Editing a nanobody against an anti-sigma factor antagonist

The target is an anti-sigma factor antagonist from Tissierellia: MDVIKKDGIFYLSGEFDIFHAGNVESKIMEDYDKKSDLILDFSGVTFMDSTGLGILISMLKELEEDGNTILVKNATKRIKKVFEITELDKVFGIND

The starting nanobody, numbered sequentially along its chain, is: DVQLQESGGGLVQAGGSLRLSCAASGSIDSLQFMGWWRQAPGKEREFVARIRSEDSFILADSVKGRFTISIDSAENTLALQMNRLKPEDTAVYYCFAVYGERYWGQGTQVTVSS

Computed backbone of the complex, before any changes:
């Protein structure tokens, strides 16, 4: 699972699961400027489990204290379904 | 596109109240949330409040107990009730909305005199 920041967007690739979620959170929060919305590009995310989703919710709660949010872009159909089943698609700005 | 129009700003004495409104127009079907930021002269922008629904809202610590945020989903109108105003509440107040992207209003001046 890799995290690359480019032009204010965090590009995620690989599996966002129990084995990787803590490292992903650490890398994102280390480079996040805390003054803008956190934009996550999910085009390279091939798998996500409840641990990965829990990390997103935890980060969202932290960002919302400062009036910012997390926006997930370019999720695949498979990953979009994970958000839709849990009714978090609108929370993270995922549209059809 | 989404357009945001603030109203209700003005001059008020310390201890007084003001009610700000923000009307959203345009593509309004998928509201994620709306809220308020403010910026005082010479200071960084400060988060004030945001609301997703009557049961899901956040207020900054600096305004808890004094400000109330509400939204009328039928009218897509956001309100900020500001009570017990202090000179340090003097700022330009910006409405924002998030609909897949973040949109900003033009700002409305609130001035609290001693």
């Amino acid at each position: 699972m890799d995290v690359i920041k480019k032009d204010g967007i965090f590009y995620l690739s690989g599996e966002f699961d129990i084995f990787h979620a803590g490292n992903v959170e650490s890398k994102i929060m280390e480079d996040y400027d805390k003054k803008s919305d956190l934009i996550l590009d999910f085009s390279g995310v091939t798998f996500m489990d409840s641990t990965g989703l829990g990390i997103l919710i935890s980060m969202l709660k932290e960002l919302e204290e400062d009036g910012n949010t997390i926006l997930v872009k370019n999720a695949t159909k498979r990953i979009k379904k994970v958000f839709e089943i849990t009714e978090l698609d609108k929370v993270f700005g995922i549209n059809d | 596109d989404v357009q945001l129009q603030e109203s209700g700003g003005g001059l008020v004495q310390a201890g007084g109240s003001l009610r700000l409104s923000c009307a959203a127009s345009g593509s309004i079907d998928s509201l994620q949330f709306m809220g308020w930021w403010r910026q005082a002269p010479g200071k960084e922008r400060e988060f004030v409040a945001r609301i997703r629904s009557e049961d899901s809202f956040i207020l900054a610590d600096s305004v808890k107990g004094r400000f109330t945020i509400s939204i009328d989903s039928a009218e897509n109108t956001l309100a900020l009730q500001m009570n017990r105003l202090k000179p340090e509440d003097t700022a330009v107040y910006y409405c924002f909305a998030v609909y897949g992207e973040r949109y900003w209003g033009q700002g409305t001046q609130v001035t609290v005199s001693s």

All structures and binding effects here are computed predictions, not measurements.

With G100S, predicted target engagement is comparable to the baseline, the starting nanobody. Binder residue 100, in CDR3, hydrogen bonds to target Lys73 through its backbone, which glycine and serine can both do. The edit is not kept.

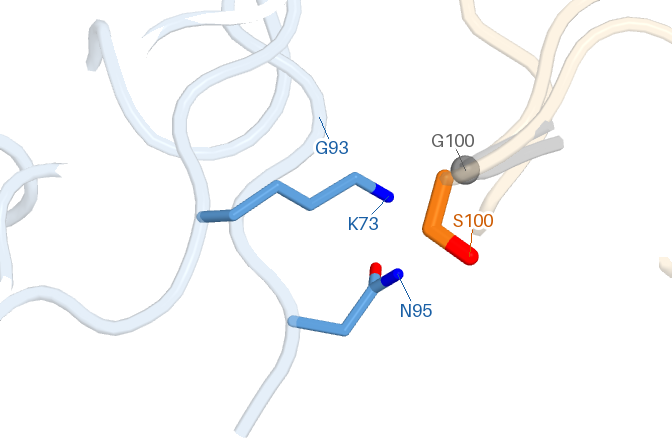
G100S beside target Lys73, Gly93 and Asn95, with the old side chain gray, the new one orange and target residues blue. Throughout, dashed lines are the polar contacts of just the one model drawn; the text counts only contacts that most of the models share.

If Q32M and R50L are made, the binder is predicted to bind worse. In the baseline, CDR1 Gln32 hydrogen bonds to the backbone of target Lys90, and CDR2 Arg50 forms a salt bridge with target Glu64. Neither nonpolar replacement can do the same, and no reliable pose emerges. Either edit could be responsible.

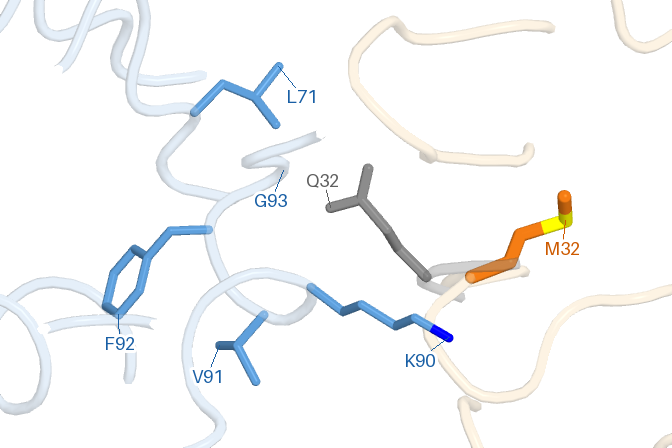
Q32M, overlaid on the baseline pose, near target Leu71, Lys90 and Val91.

Carrying F33S, the binder forms a weaker predicted interaction than the baseline. Phe33, in CDR1, rests against target Thr69. The variant's placement is uncertain, but serine is probably too small and polar to replace that packing.

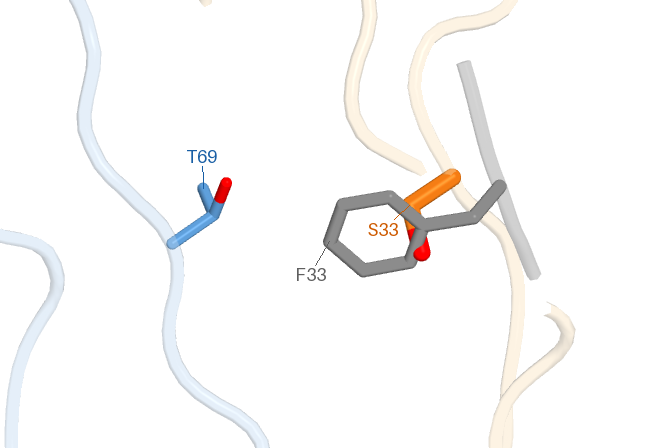
F33S beside target Thr69.

The Q32I and R102P variant is predicted to engage the target far less strongly, with no dependable pose. Isoleucine cannot supply Gln32's hydrogen bond. Proline removes CDR3 Arg102's salt bridge to target Asp37 and its hydrogen bond to the backbone of target Gly67, and may also distort the loop. These effects cannot be separated.

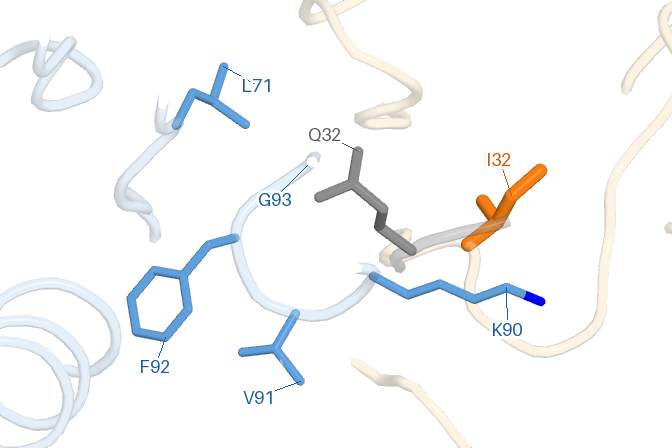
Q32I, overlaid on the baseline pose, near target Leu71, Lys90 and Val91.

With R50Y, predicted engagement falls far below the baseline, and the pose becomes uncertain. Tyrosine can hydrogen bond, but it lacks the positive charge that target Glu64 appears to need opposite it.

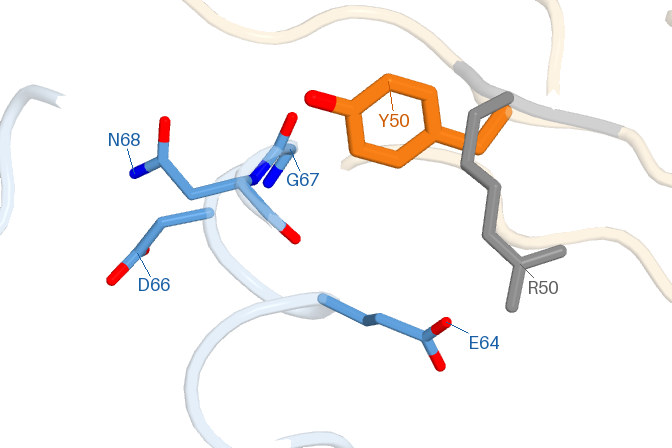
R50Y, overlaid on the baseline pose, near target Glu64, Asp66 and Gly67.

If F33L is made, the binder is expected to bind better. Leucine keeps the packing against target Thr69, which also gains a hydrogen bond from binder Arg52. Binder Gln32 now lies against target Lys90 instead of bonding to its backbone. A smaller, still nonpolar side chain may let its neighbors settle more comfortably. This design becomes the baseline.

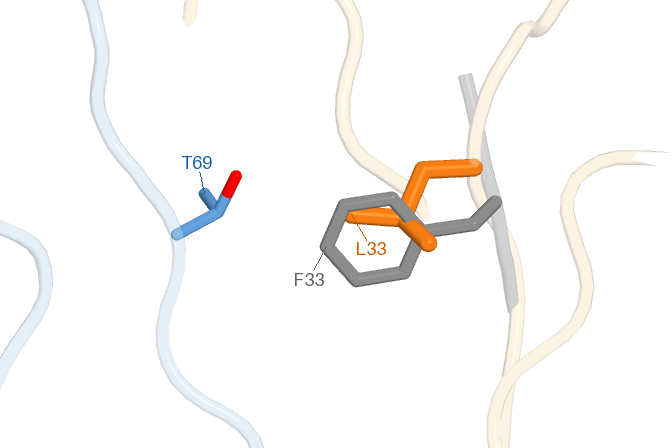
F33L beside target Thr69.

Carrying I58T and G100S, the binder forms a stronger predicted interaction. In CDR2, Ile58 lay against target Glu64, whereas Thr58 touches and hydrogen bonds to Glu65, a fitting role for a hydroxyl on an acidic helix. Binder Arg52 trades its bond to Thr69 for packing on Glu64, and Ser100 retains the backbone bond to Lys73. Since G100S alone made little difference earlier, I58T is the likelier contributor, though it is not tested alone. Both edits join the baseline.

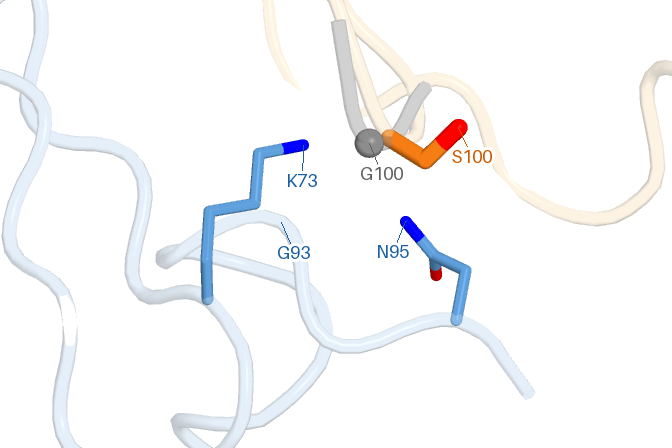
G100S beside target Lys73, Gly93 and Asn95.

The R102T variant is predicted to engage far less strongly than the baseline and has no clear pose. Short, neutral threonine cannot form a salt bridge with target Asp37 and is unlikely to reach Gly67. With no second edit involved, this points to Arg102 as an anchor.

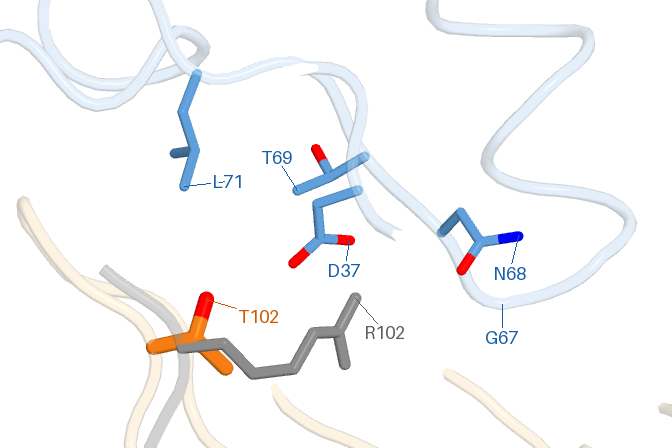
R102T, overlaid on the baseline pose, near target Asp37, Gly67 and Thr69.

With R52N and S100I, predicted engagement is greatly reduced, and the binder cannot be placed reliably. CDR2 Arg52 both packs against target Glu64 and pairs with its charge, while asparagine is shorter and neutral. Isoleucine could in principle keep residue 100's backbone bond to Lys73, but might crowd it. Neither edit can be singled out.

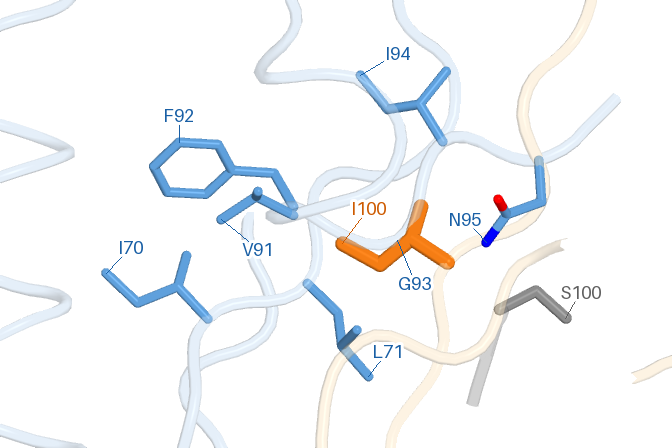
S100I, overlaid on the baseline pose, near target Leu71, Gly93 and Asn95.

If T58M is made, the binder is predicted to bind worse. Methionine still touches target Glu65 but loses the hydrogen bond, and binder Arg52 stops packing on Glu64. Contact alone seems a poor substitute for threonine's hydroxyl.

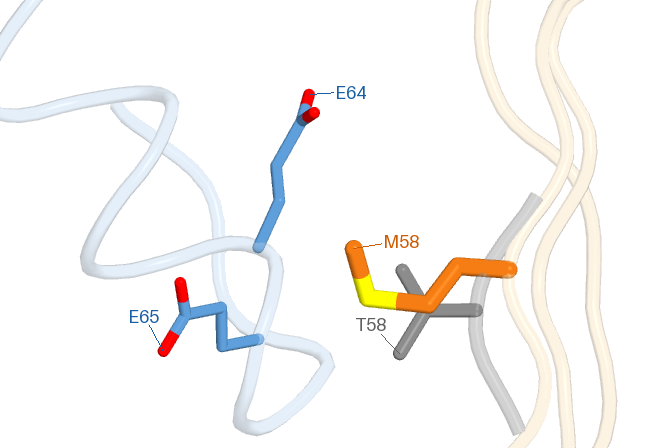
T58M beside target Glu64 and Glu65.

Carrying L33Y, the binder forms a far weaker predicted interaction, with no trustworthy pose. Leu33 only grazes target Glu64 and Thr69 in the baseline, so lost contact explains little. More plausibly, a hydroxyl-bearing ring is too bulky for the space.

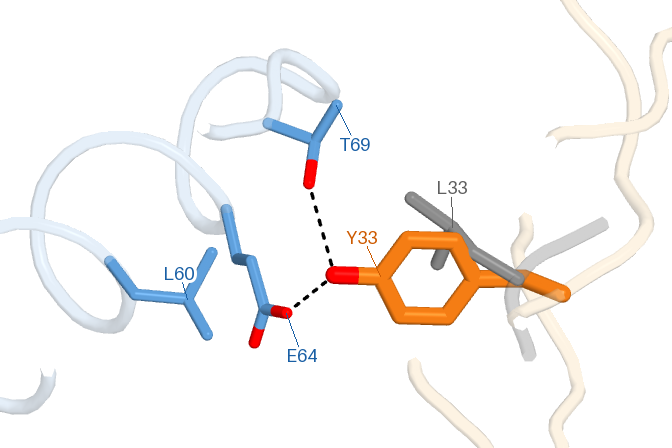
L33Y near target Leu60, Glu64 and Thr69.

The Q32Y and R50S variant is expected to engage far less strongly, and its placement is unresolved. Tyrosine puts a ring where Gln32 lay against target Lys90, and serine gives up Arg50's salt bridges, here to both Glu64 and Glu65. The lost charge fits the R50Y result, although Q32Y may contribute.

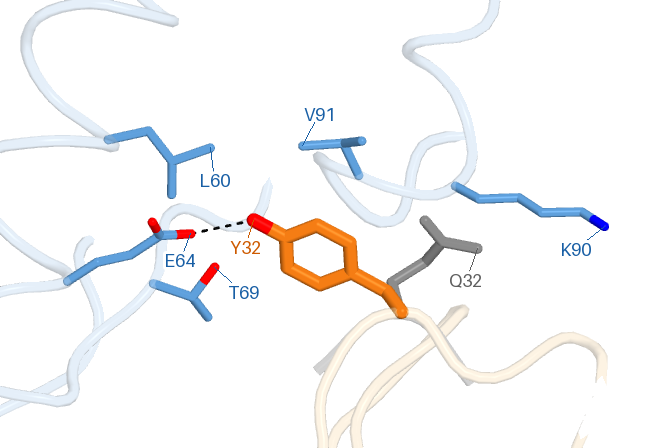
Q32Y near target Thr69, Lys90 and Val91.

With R52K, predicted engagement drops far below the baseline, leaving no convincing pose. Lysine preserves the charge, so charge alone seems insufficient. Arginine's longer reach and flat guanidinium group may be what let it both pack and pair with target Glu64.

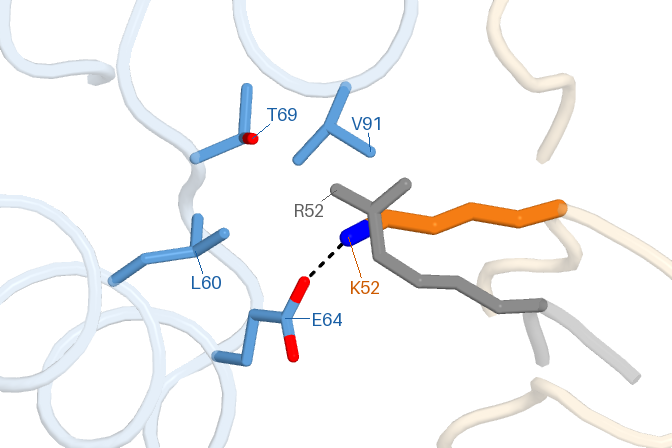
R52K near target Leu60, Glu64 and Thr69.

If Y99R is made, the binder is predicted to bind better. Tyr99, in CDR3, packs against target Asn95 and bonds to it through the backbone, while Arg99 keeps only the packing. The contacts therefore do not explain the gain. Attraction to the target's neighboring Asp96 is conceivable, but no salt bridge appears. The edit enters the baseline.

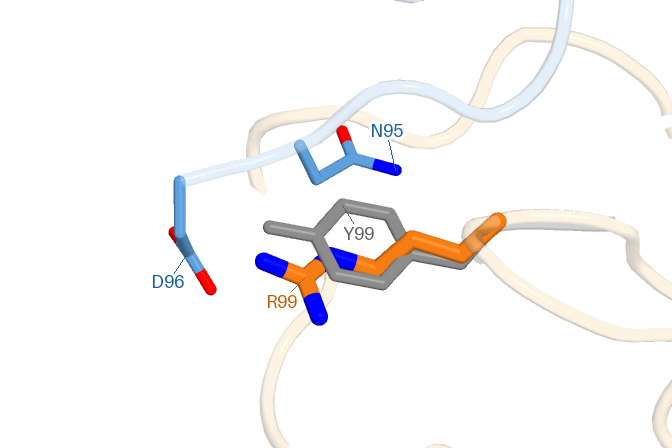
Y99R beside target Asn95 and Asp96.

Carrying L33F and T58I, which restore two starting residues, the binder forms a far weaker predicted interaction. Phe33 still meets target Thr69, but Ile58 shifts to Glu64 and gives up the hydrogen bond to Glu65. Binder Arg50 and Val98 lose their packing on Glu64 and Thr69, respectively. A salt bridge from binder Glu44 to target Lys35 evidently does not compensate. The result supports Leu33 and Thr58 together without dividing the credit.

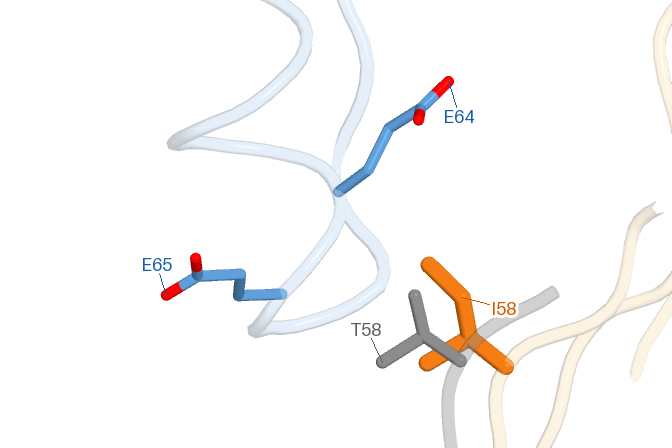
T58I beside target Glu64 and Glu65.

The R50L variant is predicted to engage far less strongly than the baseline and finds no reliable pose. Leucine might mimic some of Arg50's packing on target Glu64, but not its salt bridge. As with tyrosine and serine, the missing charge is the likely cause.

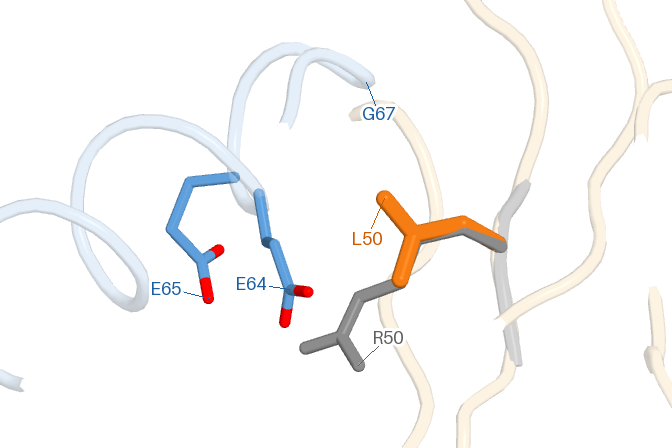
R50L, overlaid on the baseline pose, near target Glu64, Glu65 and Gly67.

The best design carries F33L, I58T, Y99R and G100S. It has a confidently modelled interface and is predicted to bind far better than the starting nanobody.

Its sequence is: DVQLQESGGGLVQAGGSLRLSCAASGSIDSLQLMGWWRQAPGKEREFVARIRSEDSFTLADSVKGRFTISIDSAENTLALQMNRLKPEDTAVYYCFAVRSERYWGQGTQVTVSS

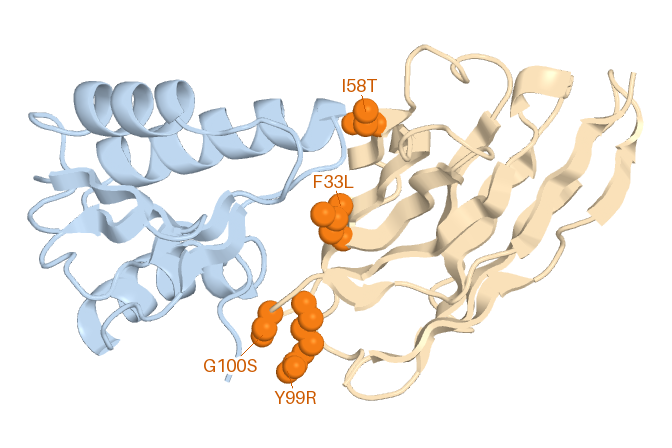
The final complex, with the target pale blue, the binder pale orange and side chains that differ from the start as orange spheres.

For this target, the predictions favor arginines facing its acidic residues: binder Arg50 and Arg52 at Glu64, and Arg102 at Asp37 and the Gly67 backbone. They also favor a small hydrogen-bonding side chain at binder position 58, threonine, for target Glu65, and a medium nonpolar one at 33, leucine, for target Thr69.

In CDR3, arginine is preferred to tyrosine at 99, beside target Asn95, while Ser100 bonds to Lys73 through its backbone and also to Asn95. Binder Gln32 rests on target Lys90, and framework Trp37 and Phe47 cover target Gly67, but none of these three is edited alone, so their importance is untested.

The predictions argue against replacing the three anchoring arginines, even with lysine at 52, against serine or aromatic rings at 33, and against purely nonpolar side chains at 58.